Designing a small binder for a TIR domain-containing protein

The target is a TIR domain-containing protein from Rotaria socialis.

Target sequence: MMSYEPGNQSFVHDVYEELKKEHIPVSKNKPLGDMNTFSKRAAEITNSLAICVIMTQAYQASELAEKELGFAHKEKIPLIPCLLTPDWKPTGWLALLTANLEQIVFQSSDPMSRAESMNELVNHIRVTILRVPAFQFPGKTTPFKSHI

Starting binder sequence: MRVLEVEVEKLAKGVYVAKVEAEMELEDLNEGAKEIVEKILEEFGLDDAKYILMAVRFRDSKGKIYLAYFKITIDQKRGKIADIELFDLEPLQ

The two are predicted to dock like this:
């Protein structure tokens, strides 16, 4: 799931296309909206393996973003912070909720640096999926024996 | 190399997640990963597998613990490994 303010929809589209290309299952979701959609949004958050947070000044200024991310944190959904403005740092509630998390920094001035940051994001999503405890992925479990 | 535990889950059509605990030396990791995937394909019969995301938590003979992350591409027509990419490796303590 992607948590973003509407002004970043183009960037989020690029992320969706990269995840699709890399065979990572993702459902497209709407940007931050009005309060009438929050109950459906809560279900989307609860069913997510991870949430990519598109951090900008506009995102941090959004009361809806604070409620959405606060709920995700309370539900213990893993957060993946993406910083689109490298000259700016989150403060307040956003800094608190993303403390001690590795951030993916996107620089817009260099196409090679942007591609490297996108690949870093994809790999971080893969690692986050794999770090979910085995007990949360019910399936076949078979101990292998070695004769060593 | 000794494989201690394997858990496999279907993430999506043709995409699987594997979590493995093993004992091996770090220098054997690439060959060990290949052997583990071959065992997974045989044991679990993943006939539709195209991609496997695999985490291997392993301990070497000195007691150091590592967590290695792989993206595995399968040639579905042949049922064989087409590619093994180690995309992250971190020591654990």
């Amino acid at each position: 799931m992607m948590s973003y303010e509407p002004g970043n929809q183009s960037f989020v589209h690029d992320v969706y296309e990269e995840l699709k290309k890399e065979h990572i299952p993702v459902s497209k979701n709407k940007p931050l909206g009005d309060m009438n959609t929050f109950s459906k949004r809560a279900a989307e958050i609860t069913n997510s393996l991870a949430i990519c947070v598109i951090m900008t000044q506009a995102y941090q200024a959004s009361e809806l973003a604070e409620k959405e991310l606060g709920f995700a944190h309370k539900e213990k959904i893993p957060l993946i912070p993406c910083l689109l403005t490298p000259d700016w740092k989150p403060t307040g509630w956003l800094a608190l909720l993303t403390a001690n998390l590795e951030q993916i920094v996107f620089q817009s001035s260099d196409p090679m640096s942007r591609a490297e940051s996108m690949n870093e994001l994809v790999n971080h999503i893969r690692v986050t999926i794999l770090r979910v405890p085995a007990f949360q992925f019910p399936g076949k479990t078979t101990p292998f024996k070695s004769h060593i | 190399m000794r494989v201690l535990e394997v858990e496999v889950e279907k993430l999506a059509k043709g995409v699987y997640v594997a979590k493995v605990e093993a004992e091996m030396e770090l220098e054997d990791l690439n060959e060990g990963a290949k052997e583990i995937v071959e065992k997974i394909l045989e044991e679990f019969g993943l006939d539709d597998a195209k991609y496997i995301l695999m985490a291997v938590r392993f301990r070497d003979s000195k007691g150091k613990i590592y967590l290695a992350y792989f993206k595995i591409t399968i040639d579905q027509k042949r049922g064989k490994i087409a590619d093994i990419e180690l995309f992250d490796l971190e020591p654990l303590q």

Every structure and binding outcome here is a computer prediction, and none has been measured.

The first candidate is E9F, in the binder's first strand, where E9 rests against target F137. Does it make a better predicted binder than the starting design?

Prediction: Yes, a better one. F9 touches target A134 as well as F137, and binder V6 gains a backbone hydrogen bond to target F144. An aromatic ring probably suits this nonpolar patch better than a carboxylate. This becomes the working design.

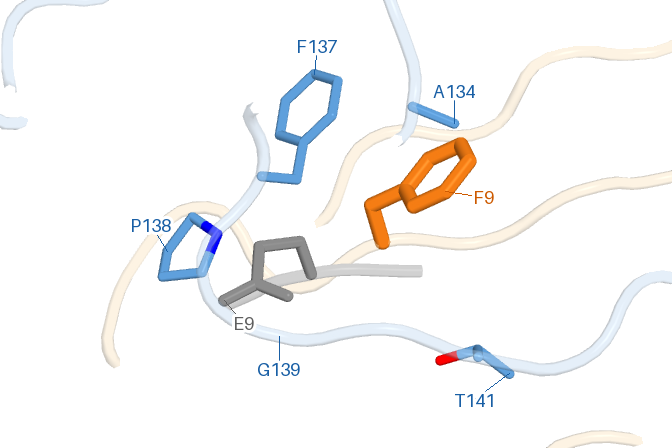
E9F near target A134 and F137, with the old side chain gray, the new one orange and target residues blue. Each close-up shows one of several predicted models, with close polar atoms joined by dashes; the description keeps to bonds found in a majority of the models.

Binder L11 nestles against target P25, I129 and F137, while F44, in the binder's helix, meets target F144. Is the variant with L11V and F44V expected to bind more strongly?

Prediction: No, more weakly. The model finds no convincing bound arrangement. Both changes shrink hydrophobic side chains, so lost packing at either site could be responsible.

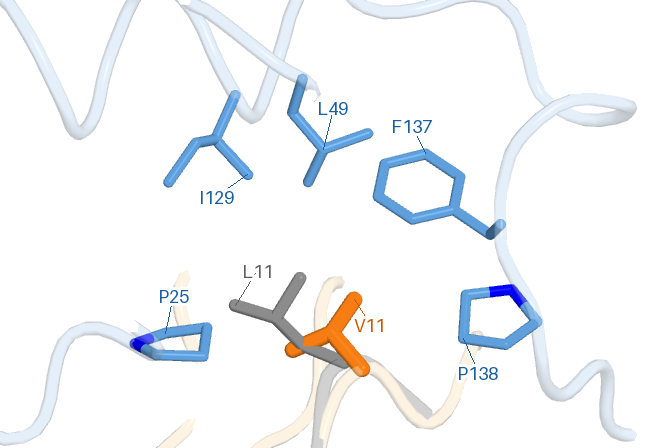
L11V near target P25, I129 and F137.

Binder E7 lies against target P143. Is predicted binding impaired by E7Q?

Prediction: No, it is preserved. Q7 makes no lasting contact, which suggests that touching P143 matters little. The working design keeps E7.

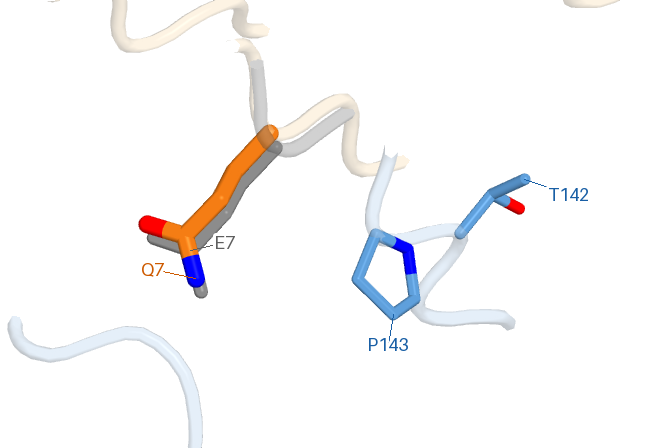
E7Q beside target T142 and P143.

At the start of the first strand, binder M1 touches target I148, and V3 touches S146 and I148. Do M1F and V3T give a better predicted binder?

Prediction: No, a poorer one. T3 forms a backbone hydrogen bond with target S146, but F1 only grazes I148, and binder K39 loses S146. Thinner hydrophobic cover over I148 may be the cost.

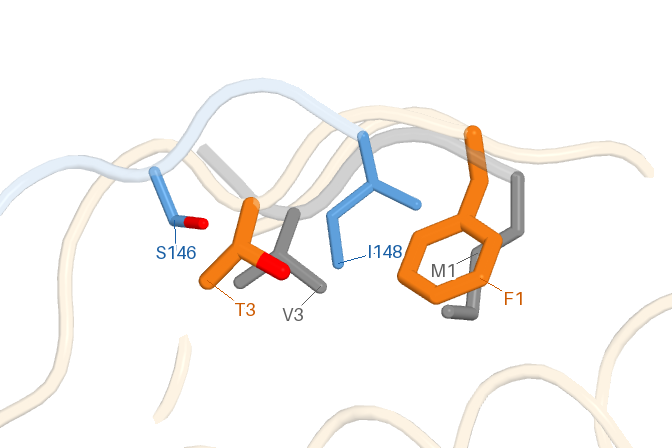
M1F and V3T near target S146 and I148.

In the fifth strand, binder D88 just brushes target V127. Is the D88K variant expected to bind more strongly?

Prediction: Yes, more strongly, and the change is kept. K88 sits near target R131, a like charge, so its own contacts do not explain the gain. Elsewhere, binder E7 and F9 reach target K140, E7 through a salt bridge, while V6 loses its backbone bond to F144.

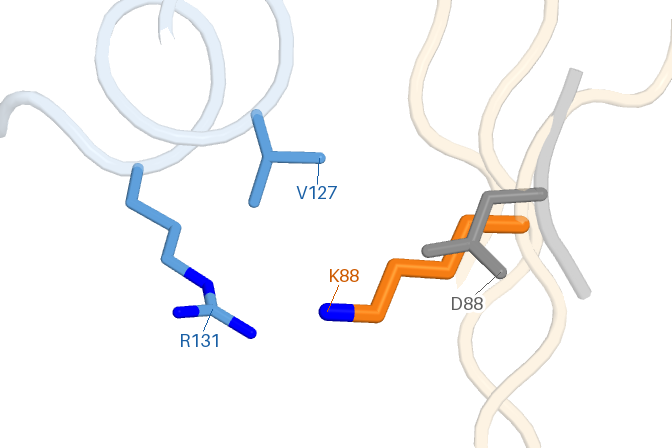
D88K near target V127 and R131.

Binder V8 lies against target T141 and shares a backbone hydrogen bond with it, and F9 covers A134, F137 and K140. Is predicted binding impaired by V8Y with F9L?

Prediction: No, it is preserved. Y8 meets target T142, and L9 retains A134 and F137, though the contacts with K140 go. Leucine seems an adequate hydrophobic substitute, but neither change is adopted.

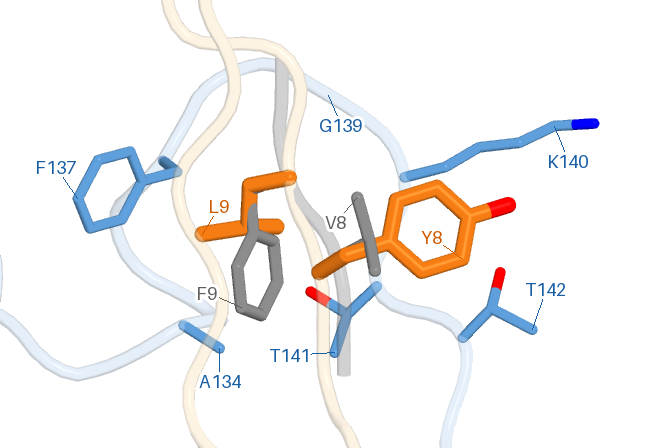
V8Y and F9L near target A134, F137, T141 and T142.

Binder A12 touches target P25. Y69, in the fourth strand, lies on target V127 and L130 and hydrogen bonds to R131. Do A12L and Y69W make a better predicted binder?

Prediction: No, a far poorer one, with no reliable placement on the target. Either larger side chain might crowd the interface, and tryptophan also lacks tyrosine's hydroxyl.

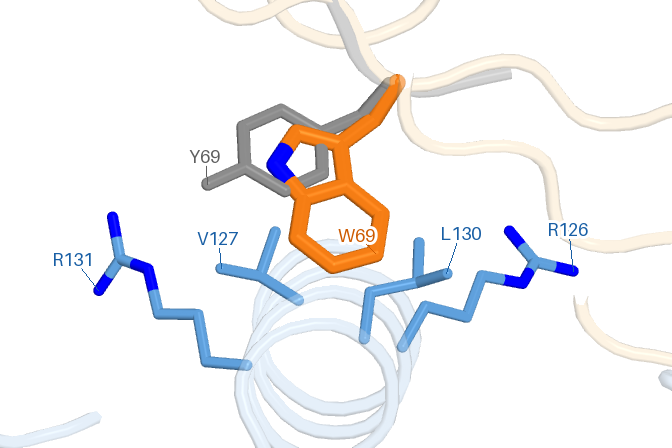
Y69W laid onto the earlier design's pose, near target V127, L130 and R131.

Binder E7 has its salt bridge to target K140, and V8 its backbone bond to T141. Is the variant with E7L and V8H expected to bind more strongly?

Prediction: No, the two are equivalent, so the working design stands. L7 touches target P143, while H8 only skims K140, T141 and T142. The salt bridge appears dispensable.

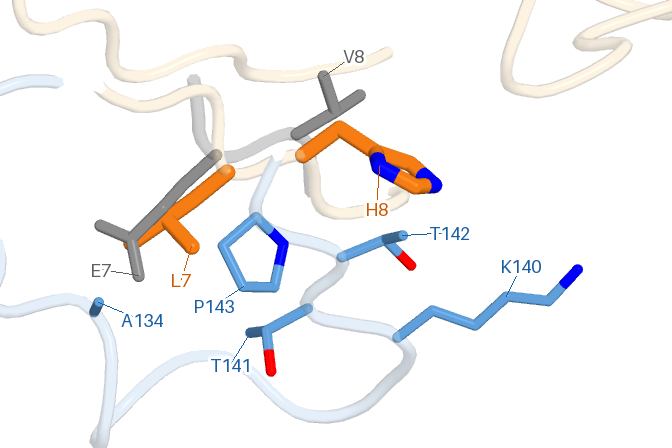
E7L and V8H along target K140 to P143.

Binder K10 lightly touches target P138, G139 and T141. Is predicted binding impaired by K10P?

Prediction: No, it is preserved. P10 settles against target G139, suggesting that the lysine contributes little. With no gain, proline is not adopted.

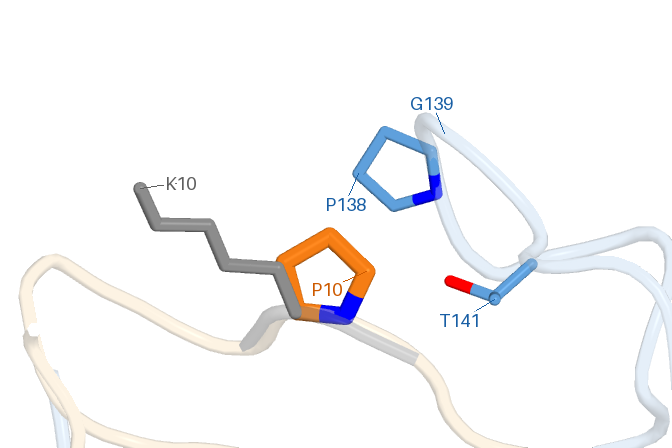
K10P near target P138, G139 and T141.

Binder A12 rests on target P25, and E42, in the helix, grazes K145. Do A12S and E42Y give a better predicted binder?

Prediction: No, it is on par with the working design, which stays. S12 still touches P25, probably because serine is nearly as small as alanine, and Y42 finds no stable partner.

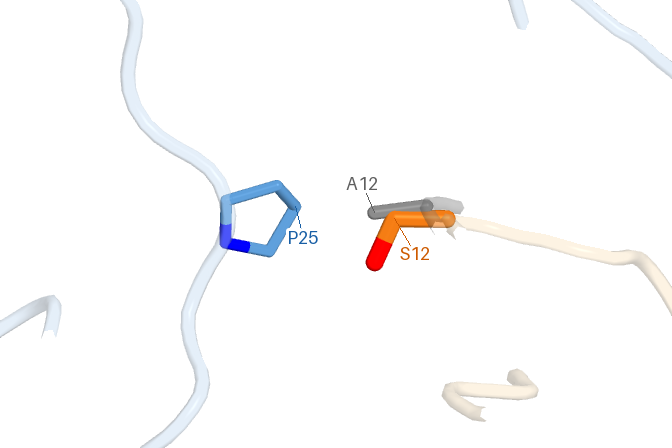
A12S beside target P25.

In the third strand, binder L53 sits against R126 and L130 of a target helix. Is the L53W variant expected to bind more strongly?

Prediction: No, it is equivalent. W53 keeps both partners and adds target I24 and I129. There seems to be room for the ring, but more contact brings no clear benefit, and leucine stays.

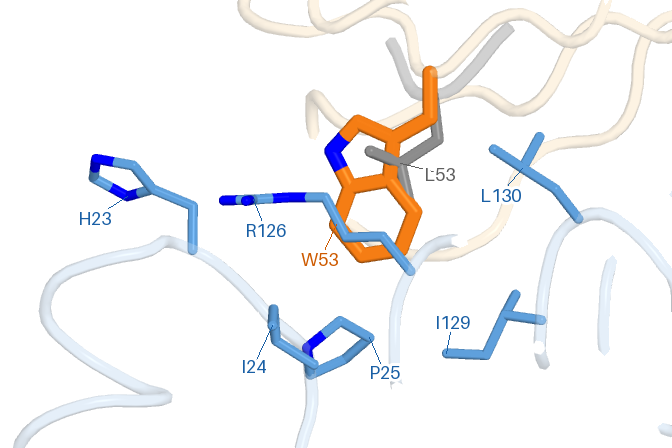
L53W among target I24, R126, I129 and L130.

Binder E7 still pairs with target K140, and E42 is barely in reach of K145. Is predicted binding impaired by E7D with E42K?

Prediction: No, it is preserved. The shorter D7 maintains the salt bridge, and K42 has no steady contact, so position 42 looks peripheral. Neither change is kept.

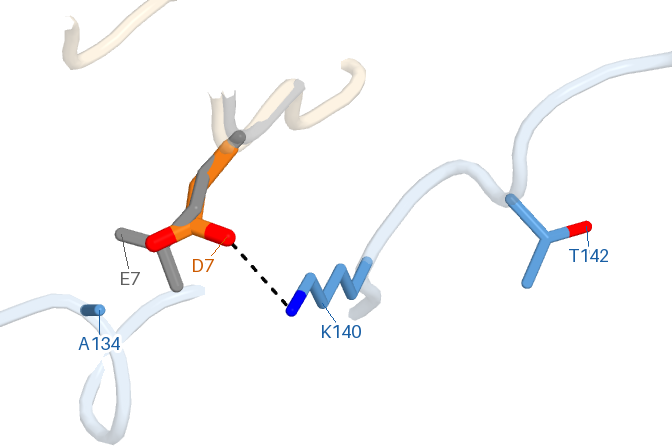
E7D near target K140.

Binder K71, in the fourth strand, forms a salt bridge with target E22 but also lies near the positive R126. Does K71N, together with E7Q at the K140 salt bridge, make a better predicted binder?

Prediction: Yes, a better one, and both changes are kept. N71 rests against R126, Q7 only brushes target A134 and K140, and binder K10 gains a backbone bond to target G139. E7Q alone was neutral in an earlier design, so relief of repulsion at 71 is a plausible but unproven reason.

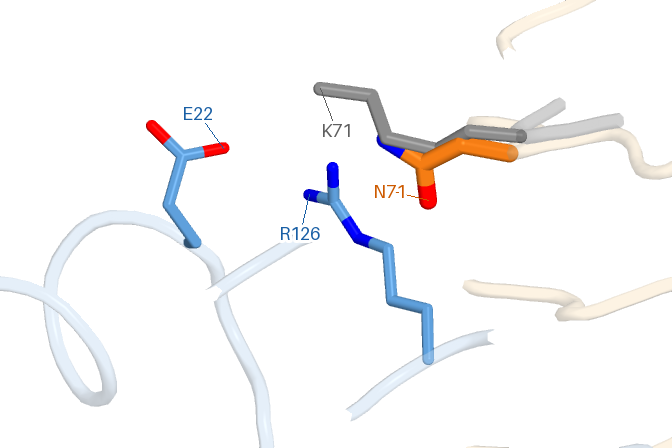
K71N near target E22 and R126.

Binder V8 hydrogen bonds to target T141, and L11 fills the space by P25, I129 and F137. Is the variant with V8Y and L11K expected to bind more strongly?

Prediction: No, far more weakly, and no dependable complex emerges. Since V8Y was tolerated alongside F9L, the likelier cause is the charged lysine in a hydrophobic site.

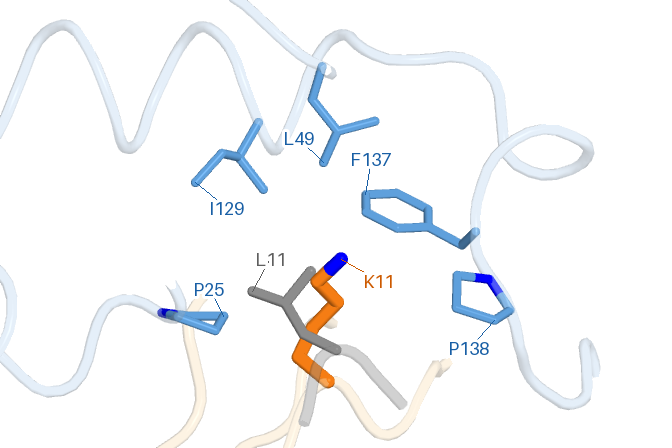
L11K near target P25, I129 and F137.

Binder E5 has no regular partner, whereas L11 has target P25, I129 and F137. Is predicted binding impaired by E5Q with L11M?

Prediction: Yes, it is impaired. Q5 skims target K145 and S146, M11 loses F137, and the backbone bonds from binder V8 and K10 disappear. Leucine's shape may help seat this strand, although position 11 is never changed alone.

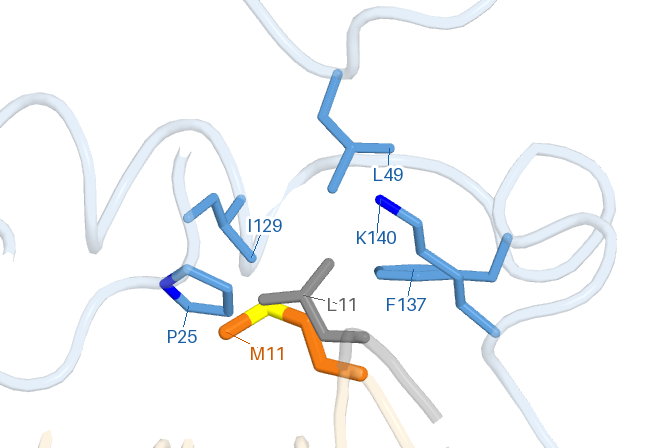
L11M near target P25, I129 and F137.

Binder Y51, in the third strand, touches and hydrogen bonds to target H23, while T73, in the fourth, has no consistent contact. Do Y51V and T73K give a better predicted binder?

Prediction: Yes, a better one, and both join the working design. V51 still touches H23 without the hydrogen bond, binder V15 now reaches H23 too, and K73 just meets target E22. Closer packing or charge attraction could each be helping.

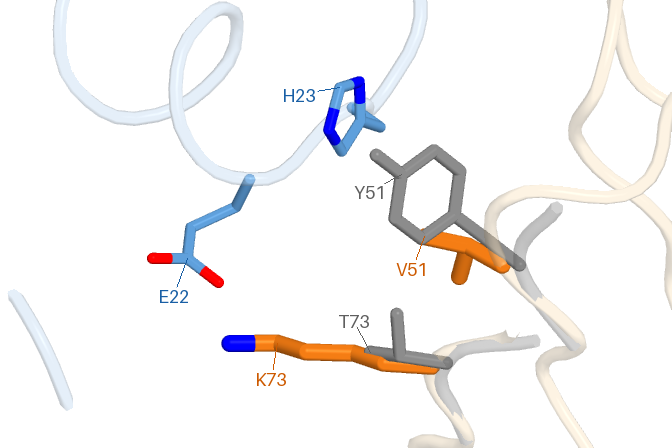
Y51V and T73K near target E22 and H23.

Binder K10 grazes target P138, and M54, in the third strand, grazes L130. Is the variant with K10F and M54L expected to bind more strongly?

Prediction: Yes, more strongly, and both changes are kept. F10 lies on target G139, L54 remains marginal, and binder V3 packs against target I148. A ring may fit well over glycine's exposed backbone, but proline also touched G139 without benefit, and L54 could contribute.

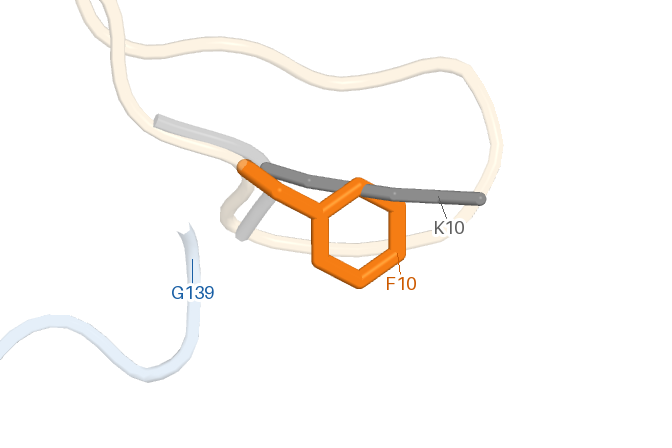
K10F beside target G139.

Binder Q7 now has no persistent target contact. Is predicted binding impaired by Q7R?

Prediction: Yes, severely. The binder shifts, with R7 hydrogen bonding to the backbone of target L130, R131 and V132. Binder F9 leaves target A134 for P25 and I129, V3 loses I148, and V6 loses a backbone bond to F144. Arginine's new bonds seem to come at the expense of the strand's alignment, so Q7 stays.

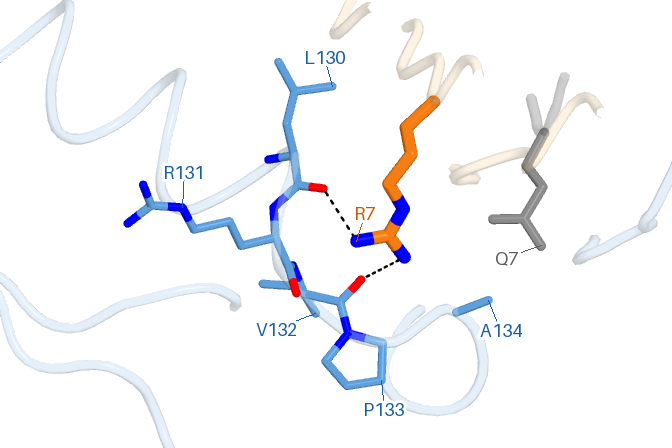
Q7R near target L130, R131 and V132, with the old binder laid onto the new pose.

The best design overall carries E7Q, E9F, K10F, Y51V, M54L, K71N, T73K and D88K. It is predicted to bind far better than the start, with a confidently modelled interface.

Final binder sequence: MRVLEVQVFFLAKGVYVAKVEAEMELEDLNEGAKEIVEKILEEFGLDDAKVILLAVRFRDSKGKIYLAYFNIKIDQKRGKIADIELFKLEPLQ

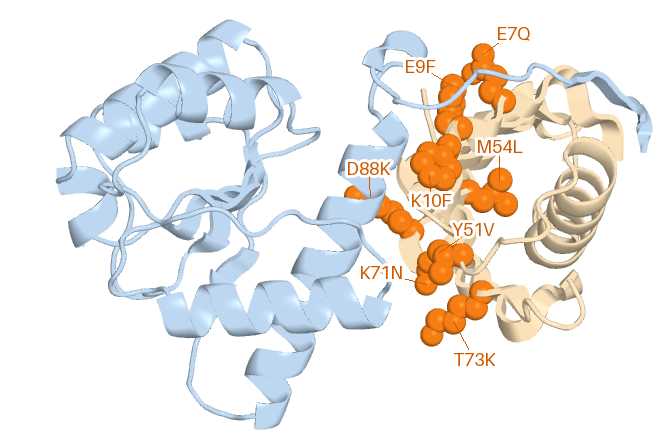
The final complex, with the target pale blue, the binder pale orange and side chains that differ from the start as orange spheres.

For this target, the predictions favor a largely hydrophobic first strand. That means leucine at binder 11 against target P25, I129 and F137, phenylalanine or perhaps leucine at 9 against A134 and F137, and a small residue at 12. Phenylalanine at 10 covers target G139, M1 and V3 cover I148, and V6 and F44 meet F144.

Across the binder's sheet, L53, A55, Y69 and F87 cover the target helix from N123 to L130. Binder K19 bonds to the backbone of target L130 and V132, and Y69 and E90 engage R131. The favored design also places a neutral residue at 71 by target R126, valine at 51 by H23, and lysine at 73 and 88, though only the last was tested alone.

The predictions argue against arginine at 7 and, less certainly because the changes came in pairs, against replacing L11, shrinking F44, enlarging A12 or Y69, or disturbing the packing on target I148. Extra contacts alone do not ensure better predicted binding, and some salt bridges can be given up when the hydrophobic packing holds.